# Mutating a nanobody against a DUF551 domain-containing protein

The starting design was a nanobody of 121 residues that had no reliably predicted position on its target, a DUF551 domain-containing protein from Tissierella. Every structure and outcome here reflects a computational view of the interface, and none was measured in a laboratory.

Target sequence: MDIEKTIDELRYIKEYFHVDKGSLELAINILEKQLKDKWIPVSERLPNDTECNEFDDMHPNHRKFLCTIKIADYEPQIRVLFLSEVFGWKYGADDYNKYVIAWKPLPELYKEVN

Starting nanobody sequence: EVQLVESGGGLVQPGGSLRLSCAASGRTFGIEIMGWFRQAPGKGRELVASITVSGTSKYYPDSVEGRFTISRDNAKRMVYLQMNSLRAEDTAVYYCAAEVLEKSGGDTVYWGQGTQVTVSS

Residues are numbered sequentially along each chain, without an antibody numbering scheme. Each trial was made from, and compared with, the parent sequence, meaning the best design up to that point.

## Trial 1: Tyr59 to Ile

Changing Tyr59 to Ile in the binder's CDR2 loop was predicted to impair binding. An aromatic ring gave way to a smaller, branched side chain, but neither design could be placed on the target with confidence, so contacts could not explain the result. Tyr59 stayed.

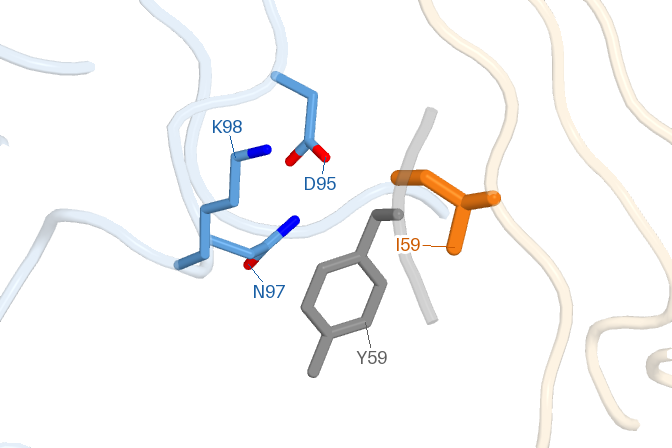
Binder Tyr59 to Ile, with the old side chain in gray, the new one in orange, and target Asp95, Asn97 and Lys98 in blue. Only one of the repeated predictions is pictured each time, with dashes for its possible hydrogen bonds; the text goes by what most predictions agree on, which may be fewer bonds.

## Trial 2: Glu99 to Trp

The mutation of Glu99 to Trp in CDR3 gave a poorer predicted binder. It traded a negative charge for a bulky ring system. The placement remained uncertain, leaving no structural explanation, and Glu99 was retained.

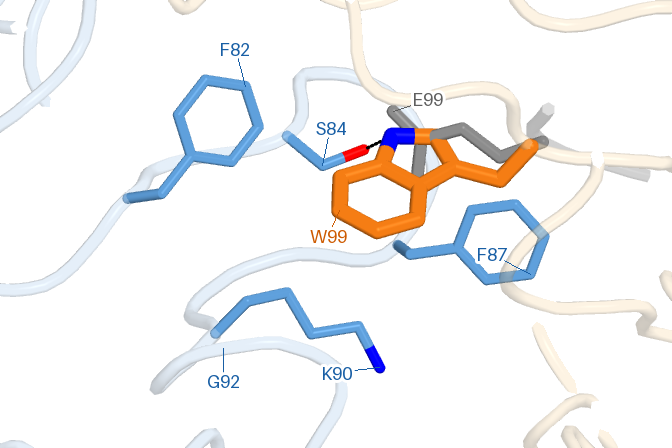
Binder Glu99 to Trp, shown with target Phe82, Ser84, Phe87, Lys90 and Gly92.

## Trial 3: Thr52 to Asn

Changing Thr52 to Asn in CDR2 was predicted to improve binding. The nanobody now took up a well-defined position, with Asn52 resting against target Ala93 and forming a hydrogen bond to target Asp94. An asparagine amide reaches farther than a threonine hydroxyl, which may have suited this acidic loop. The variant became the parent sequence.

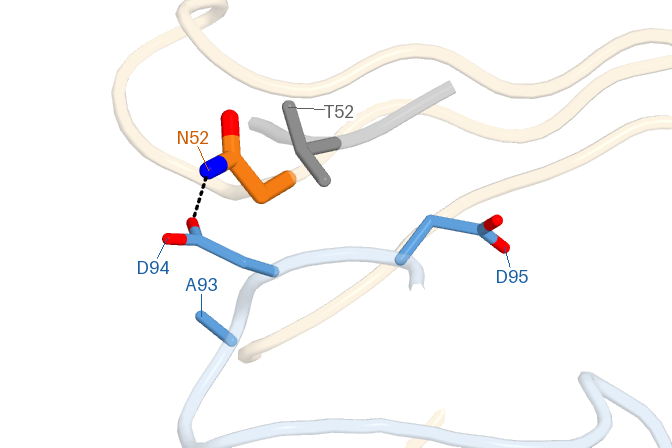
Binder Thr52 to Asn, shown with target Ala93, Asp94 and Asp95.

## Trial 4: Ser50 to Gly

With Ser50 changed to Gly in CDR2, the design was far inferior by the score. Ser50 had lain against target Phe87, and without it the complex lost its defined arrangement. Glycine removes the side chain and loosens the backbone, either of which could have disturbed the fit against that ring. Ser50 was kept.

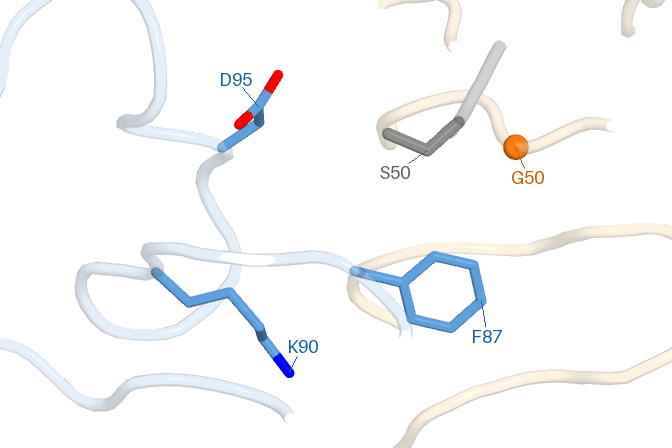
Binder Ser50 to Gly, shown with target Phe87, Lys90 and Asp95.

## Trial 5: Tyr59 to Thr

Mutating Tyr59 to Thr in CDR2 produced a poorer predicted binder. The tyrosine had spanned target Asp95, Asn97 and Lys98, whereas threonine reached only Asp95, to which it made a hydrogen bond. Binder Glu32 gained contact with target Ala93, but binder Ser57 lost its hold on target Asp94 and Asp95, and the backbone of binder Tyr60 lost a hydrogen bond to target Lys98. Together with the isoleucine result, this suggested that a short, branched side chain could not replace the broad ring. Tyr59 remained.

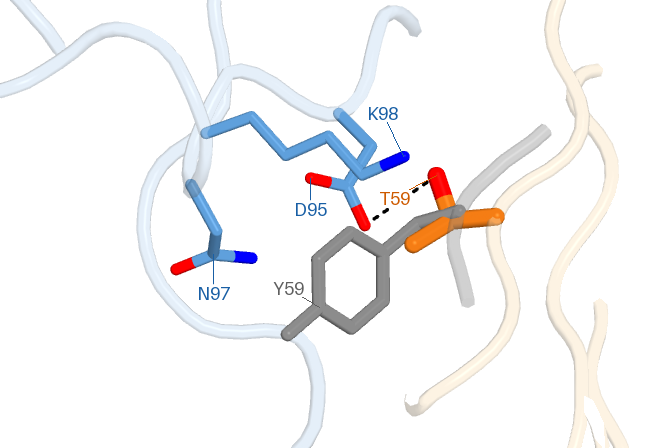
Binder Tyr59 to Thr, shown with target Asp95, Asn97 and Lys98.

## Trial 6: Ser50 to Gly, Lys58 to Arg, Tyr59 to Met and Ser104 to Tyr

Combining Ser50 to Gly, Lys58 to Arg and Tyr59 to Met in CDR2 with Ser104 to Tyr in CDR3 was predicted to impair binding severely. In the parent sequence, Ser50 met target Phe87, Tyr59 covered target Asp95, Asn97 and Lys98, and Lys58 had no consistent partner. Ser104 touched target Met58 and made a hydrogen bond to the backbone of target Asp57. The variant could not be reliably placed and was discarded. Gly50 had been enough to cause such a loss alone, so the effects of the other mutations remained unknown.

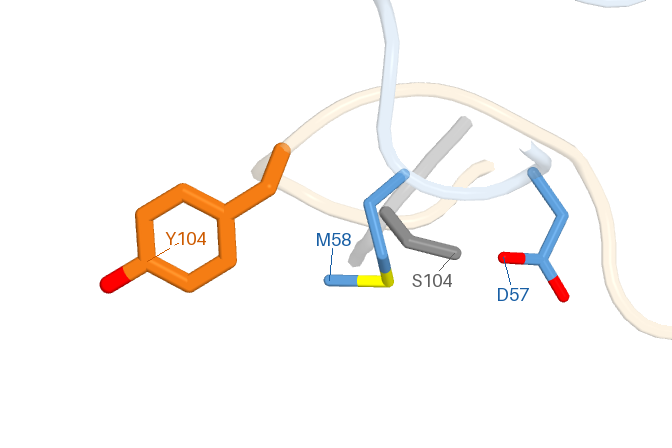
Binder Ser104 to Tyr, shown with target Asp57 and Met58.

## Trial 7: Ile33 to Trp

The mutation of Ile33 to Trp in CDR1 gave a better predicted binder. Tryptophan preserved the isoleucine's contacts with target Phe87 and Lys90, extended to target Phe82, and formed a hydrogen bond to the backbone of target Ala93. Its indole offers both a wide nonpolar face and an NH donor, a plausible match for aromatic rings beside an exposed backbone.

Other contacts shifted too. Binder Asn52 moved its hydrogen bond from target Asp94 to the Ala93 backbone, while binder Glu99 gained packing against target Ser84 and a hydrogen bond to the target Glu85 backbone. Binder Ser104 lost its bond to target Asp57, and binder Asp107 its packing against target Phe82. Trp33 was carried forward.

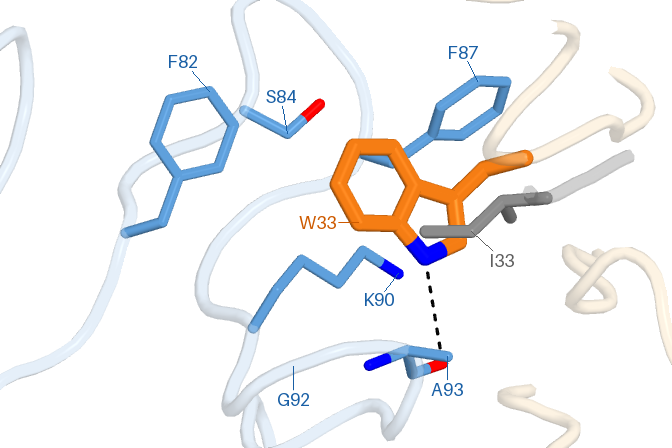
Binder Ile33 to Trp, shown with target Phe82, Ser84, Phe87, Lys90, Gly92 and Ala93.

## Trial 8: Met34 to Gln

Changing Met34 to Gln in CDR1 left predicted binding about the same. Both residues only grazed target Phe87, so the added polarity probably had little bearing on the interface. The parent sequence kept Met34.

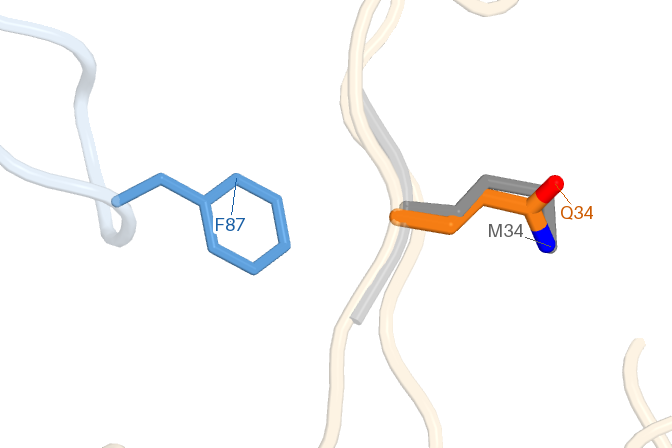
Binder Met34 to Gln, shown with target Phe87.

## Trial 9: Val109 to Ala

The design carrying Val109 to Ala in CDR3 was inferior by the score. Valine had rested on target Glu85 and Val86, but alanine reached only Val86. Binder Trp33 gained packing against target Ala93, Asp94 and Asp95 while losing target Phe82 and its hydrogen bond to Ala93, and binder Glu99 no longer packed against target Ser84. The valine's methyl groups may therefore have helped align the wider interface. Val109 stayed.

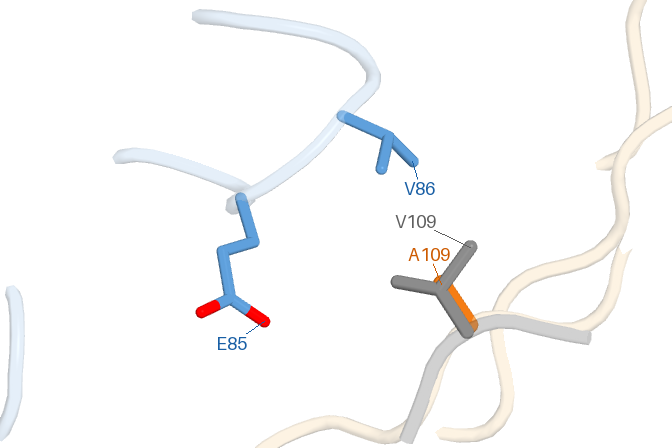
Binder Val109 to Ala, shown with target Glu85 and Val86.

## Trial 10: Glu99 to Ile, Lys103 to Arg, Gly106 to Pro and Val109 to Tyr

Together, Glu99 to Ile, Lys103 to Arg, Gly106 to Pro and Val109 to Tyr, all in CDR3, made a much poorer predicted binder. Glu99 had lain against target Ser84, Glu85 and Phe87, with hydrogen bonds to Ser84 and the Glu85 backbone. Val109 had met target Glu85 and Val86, Gly106 had brushed target Asp57, and Lys103 had lacked a steady partner. Afterward, no dependable arrangement emerged. Lost hydrogen bonds, a stiffened loop or crowding by tyrosine could each have contributed, but the trial did not separate them. None of the mutations was kept.

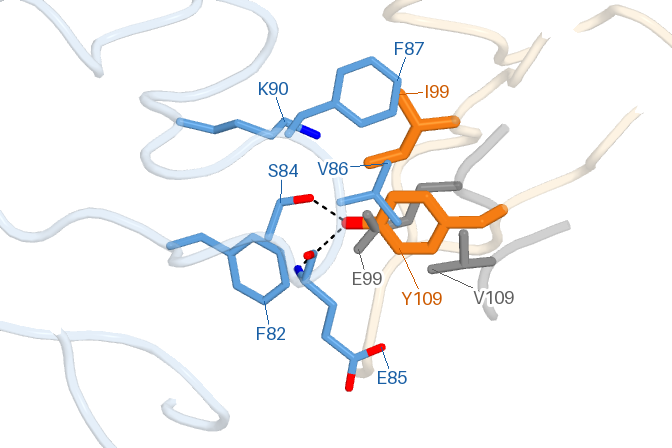
Binder Glu99 to Ile and Val109 to Tyr, shown with target Phe82, Ser84, Glu85, Val86, Phe87 and Lys90.

## Trial 11: Val109 to Met

Mutating Val109 to Met was predicted to impair binding greatly. Where valine had fitted against target Glu85 and Val86, methionine left the nanobody without a trustworthy position. Since the smaller alanine had also fared poorly, as had the combination containing tyrosine, the site appeared to favor valine's compact, branched shape. The parent sequence was unchanged.

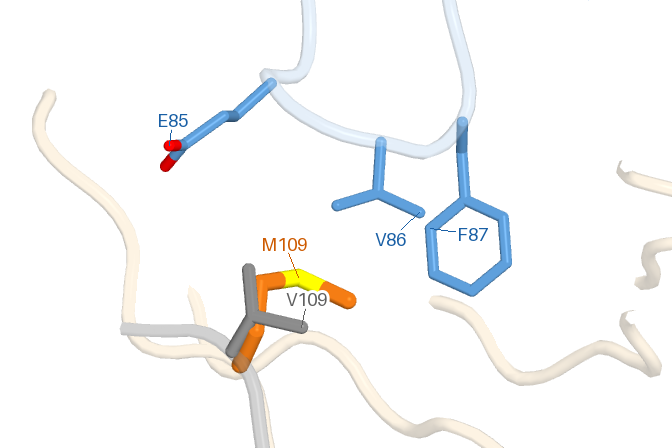
Binder Val109 to Met, shown with target Glu85, Val86 and Phe87.

## Trial 12: Ser104 to Leu

With Ser104 changed to Leu in CDR3, the design was about equal by the score. Serine had only skimmed target Asp57 and Met58, and leucine added just a faint contact with target Pro60. The larger nonpolar side chain apparently found little to bury itself against, and it was not adopted.

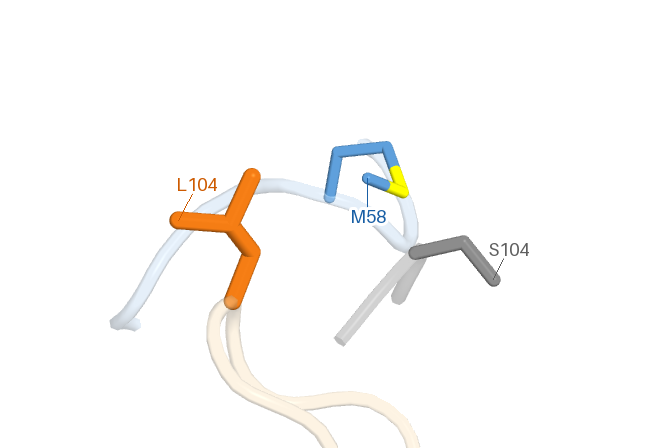
Binder Ser104 to Leu, shown with target Met58 and with the old binder superimposed on the new pose.

## Trial 13: Asp107 to Ile

The mutation of Asp107 to Ile in CDR3 made neither a better nor a poorer predicted binder. Aspartate had made marginal contact with target Phe82 and Glu85. Isoleucine settled against Phe82, but binder Trp33 lost its hydrogen bond to the target Ala93 backbone. The gain and loss may have offset each other, and Asp107 was retained.

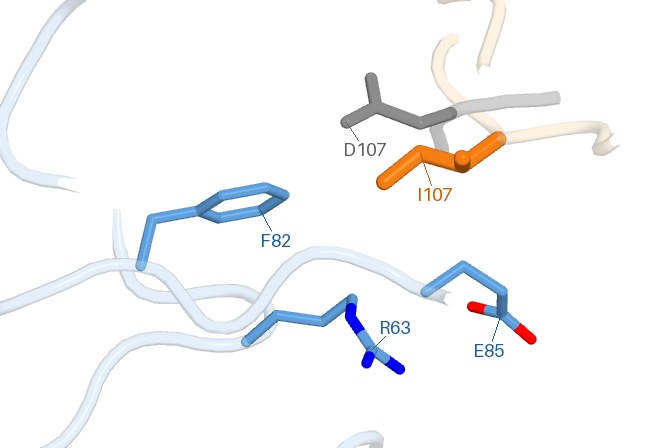
Binder Asp107 to Ile, shown with target Arg63, Phe82 and Glu85.

## Trial 14: Gly106 to Arg

The design carrying Gly106 to Arg in CDR3 was superior by the score. Glycine had scarcely reached target Asp57, whereas arginine packed against it. A long, positively charged side chain plausibly suited this acidic part of the target, although no salt bridge was seen in this trial. Arg106 entered the parent sequence.

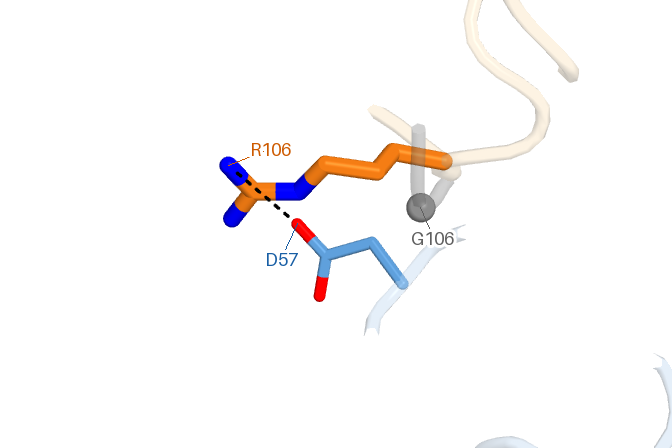
Binder Gly106 to Arg, shown with target Asp57.

## Trial 15: Trp33 to Val

Changing Trp33 to Val in CDR1 was predicted to impair binding. Valine touched target Phe87, Lys90 and Ala93, but lacked the tryptophan's contacts with target Phe82 and Ser84 and its hydrogen bond to the Ala93 backbone. Binder Asn52 switched its bond back from target Ala93 to Asp94. Binder Glu99 gained a hydrogen bond to target Ser84 but lost its packing there and its bond to the target Glu85 backbone.

A new salt bridge between binder Glu32 and target Lys90 evidently did not compensate. Like isoleucine, valine seemed too small to cover the aromatic patch, and Trp33 stayed.

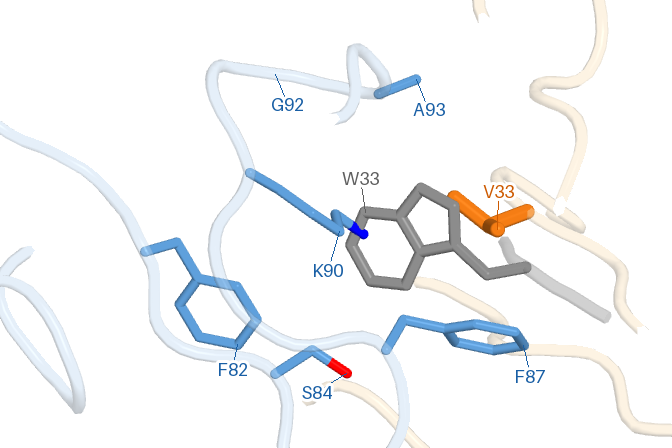
Binder Trp33 to Val, shown with target Phe82, Ser84, Phe87, Lys90, Gly92 and Ala93.

## Trial 16: Asp107 to Asn

Mutating Asp107 to Asn had no clear effect on predicted binding. Both residues lay at the fringe of target Phe82 and Glu85, and binder Trp33 again lost its hydrogen bond to target Ala93. As with isoleucine, removing the negative charge brought no evident net benefit, so the parent sequence stood.

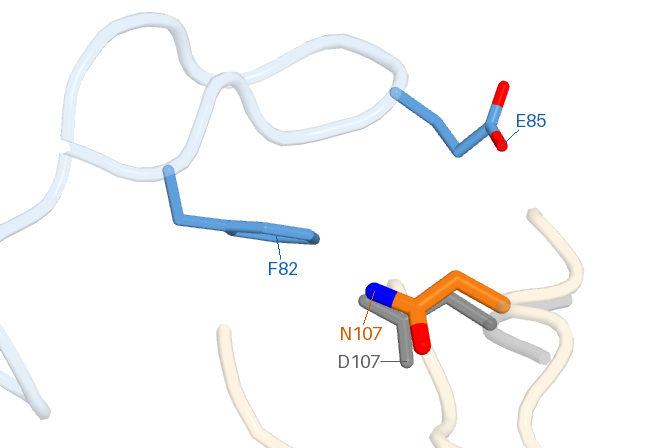
Binder Asp107 to Asn, shown with target Phe82 and Glu85.

## Trial 17: Glu32 to Leu, Thr56 to Ser, Gly105 to Arg and Asp107 to Asn

Combining Glu32 to Leu in CDR1, Thr56 to Ser in CDR2, and Gly105 to Arg and Asp107 to Asn in CDR3 was predicted to improve binding. The contacts did not explain why. Before and after, binder position 32 had no steady partner, while position 56 only brushed target Asp94, position 105 target Asp57, and position 107 target Phe82 and Glu85.

Removing two carboxylates and adding an arginine may have complemented the largely acidic site. No single mutation could be credited, however, and Asn107 alone had made little difference. All four were carried forward.

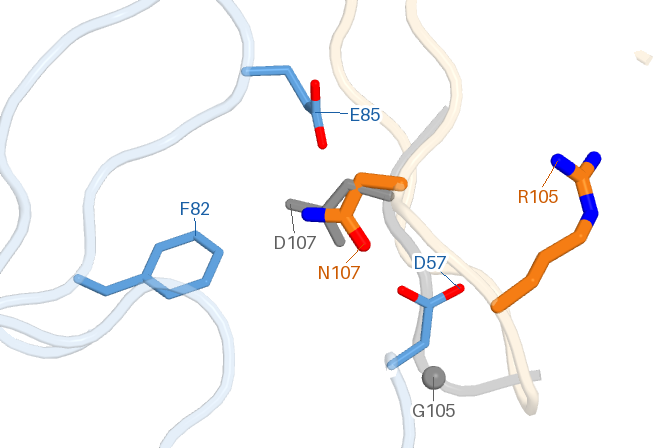
Binder Asp107 to Asn and Gly105 to Arg, shown with target Asp57, Phe82 and Glu85.

## The resulting design

The design from trial 17 was the best overall, a far better predicted binder than the starting nanobody, with a confidently modelled interface. It differed from the start by Leu32, Trp33, Asn52, Ser56, Arg105, Arg106 and Asn107.

Final nanobody sequence: EVQLVESGGGLVQPGGSLRLSCAASGRTFGILWMGWFRQAPGKGRELVASINVSGSSKYYPDSVEGRFTISRDNAKRMVYLQMNSLRAEDTAVYYCAAEVLEKSRRNTVYWGQGTQVTVSS

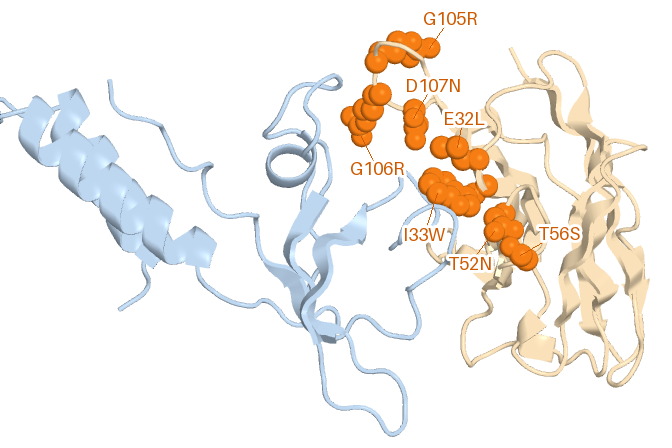
The whole final complex, with the target in pale blue, the binder in pale orange and the side chains that differ from the start as orange spheres.

## What this target wants from a binder

The predictions favored close coverage of the nonpolar patch formed by target Phe82, Val86 and Phe87. Tryptophan at binder position 33 spanned both rings and bonded to the target Ala93 backbone, as did asparagine at position 52. Binder Ser50 and the framework residues Phe37 and Leu47 also met target Phe87. Compact Val109 fitted against target Glu85 and Val86, while binder Glu99 made hydrogen bonds to their backbone.

Around this patch, the predictions favored a broad aromatic ring and complementary charges. Binder Tyr59 lay across target Asp95, Asn97 and Lys98, with binder Ser57 engaging target Asp94 and Asp95. Target Lys98 also bonded to the backbone of binder Tyr60 and formed salt bridges with binder Asp62 and Glu65. Position 106 favored a long, basic side chain: in the final design, Arg106 formed a salt bridge with target Glu85 and used its backbone to bond to target Asp57, despite lying near the like charge of target Arg63.

The changes to avoid, according to the predictions, were smaller branched residues at binder positions 33 and 59, glycine at 50, tryptophan at 99, and either shortening or lengthening the valine at 109. The single mutations tried at the lightly contacting positions 34, 104 and 107 made little predicted difference.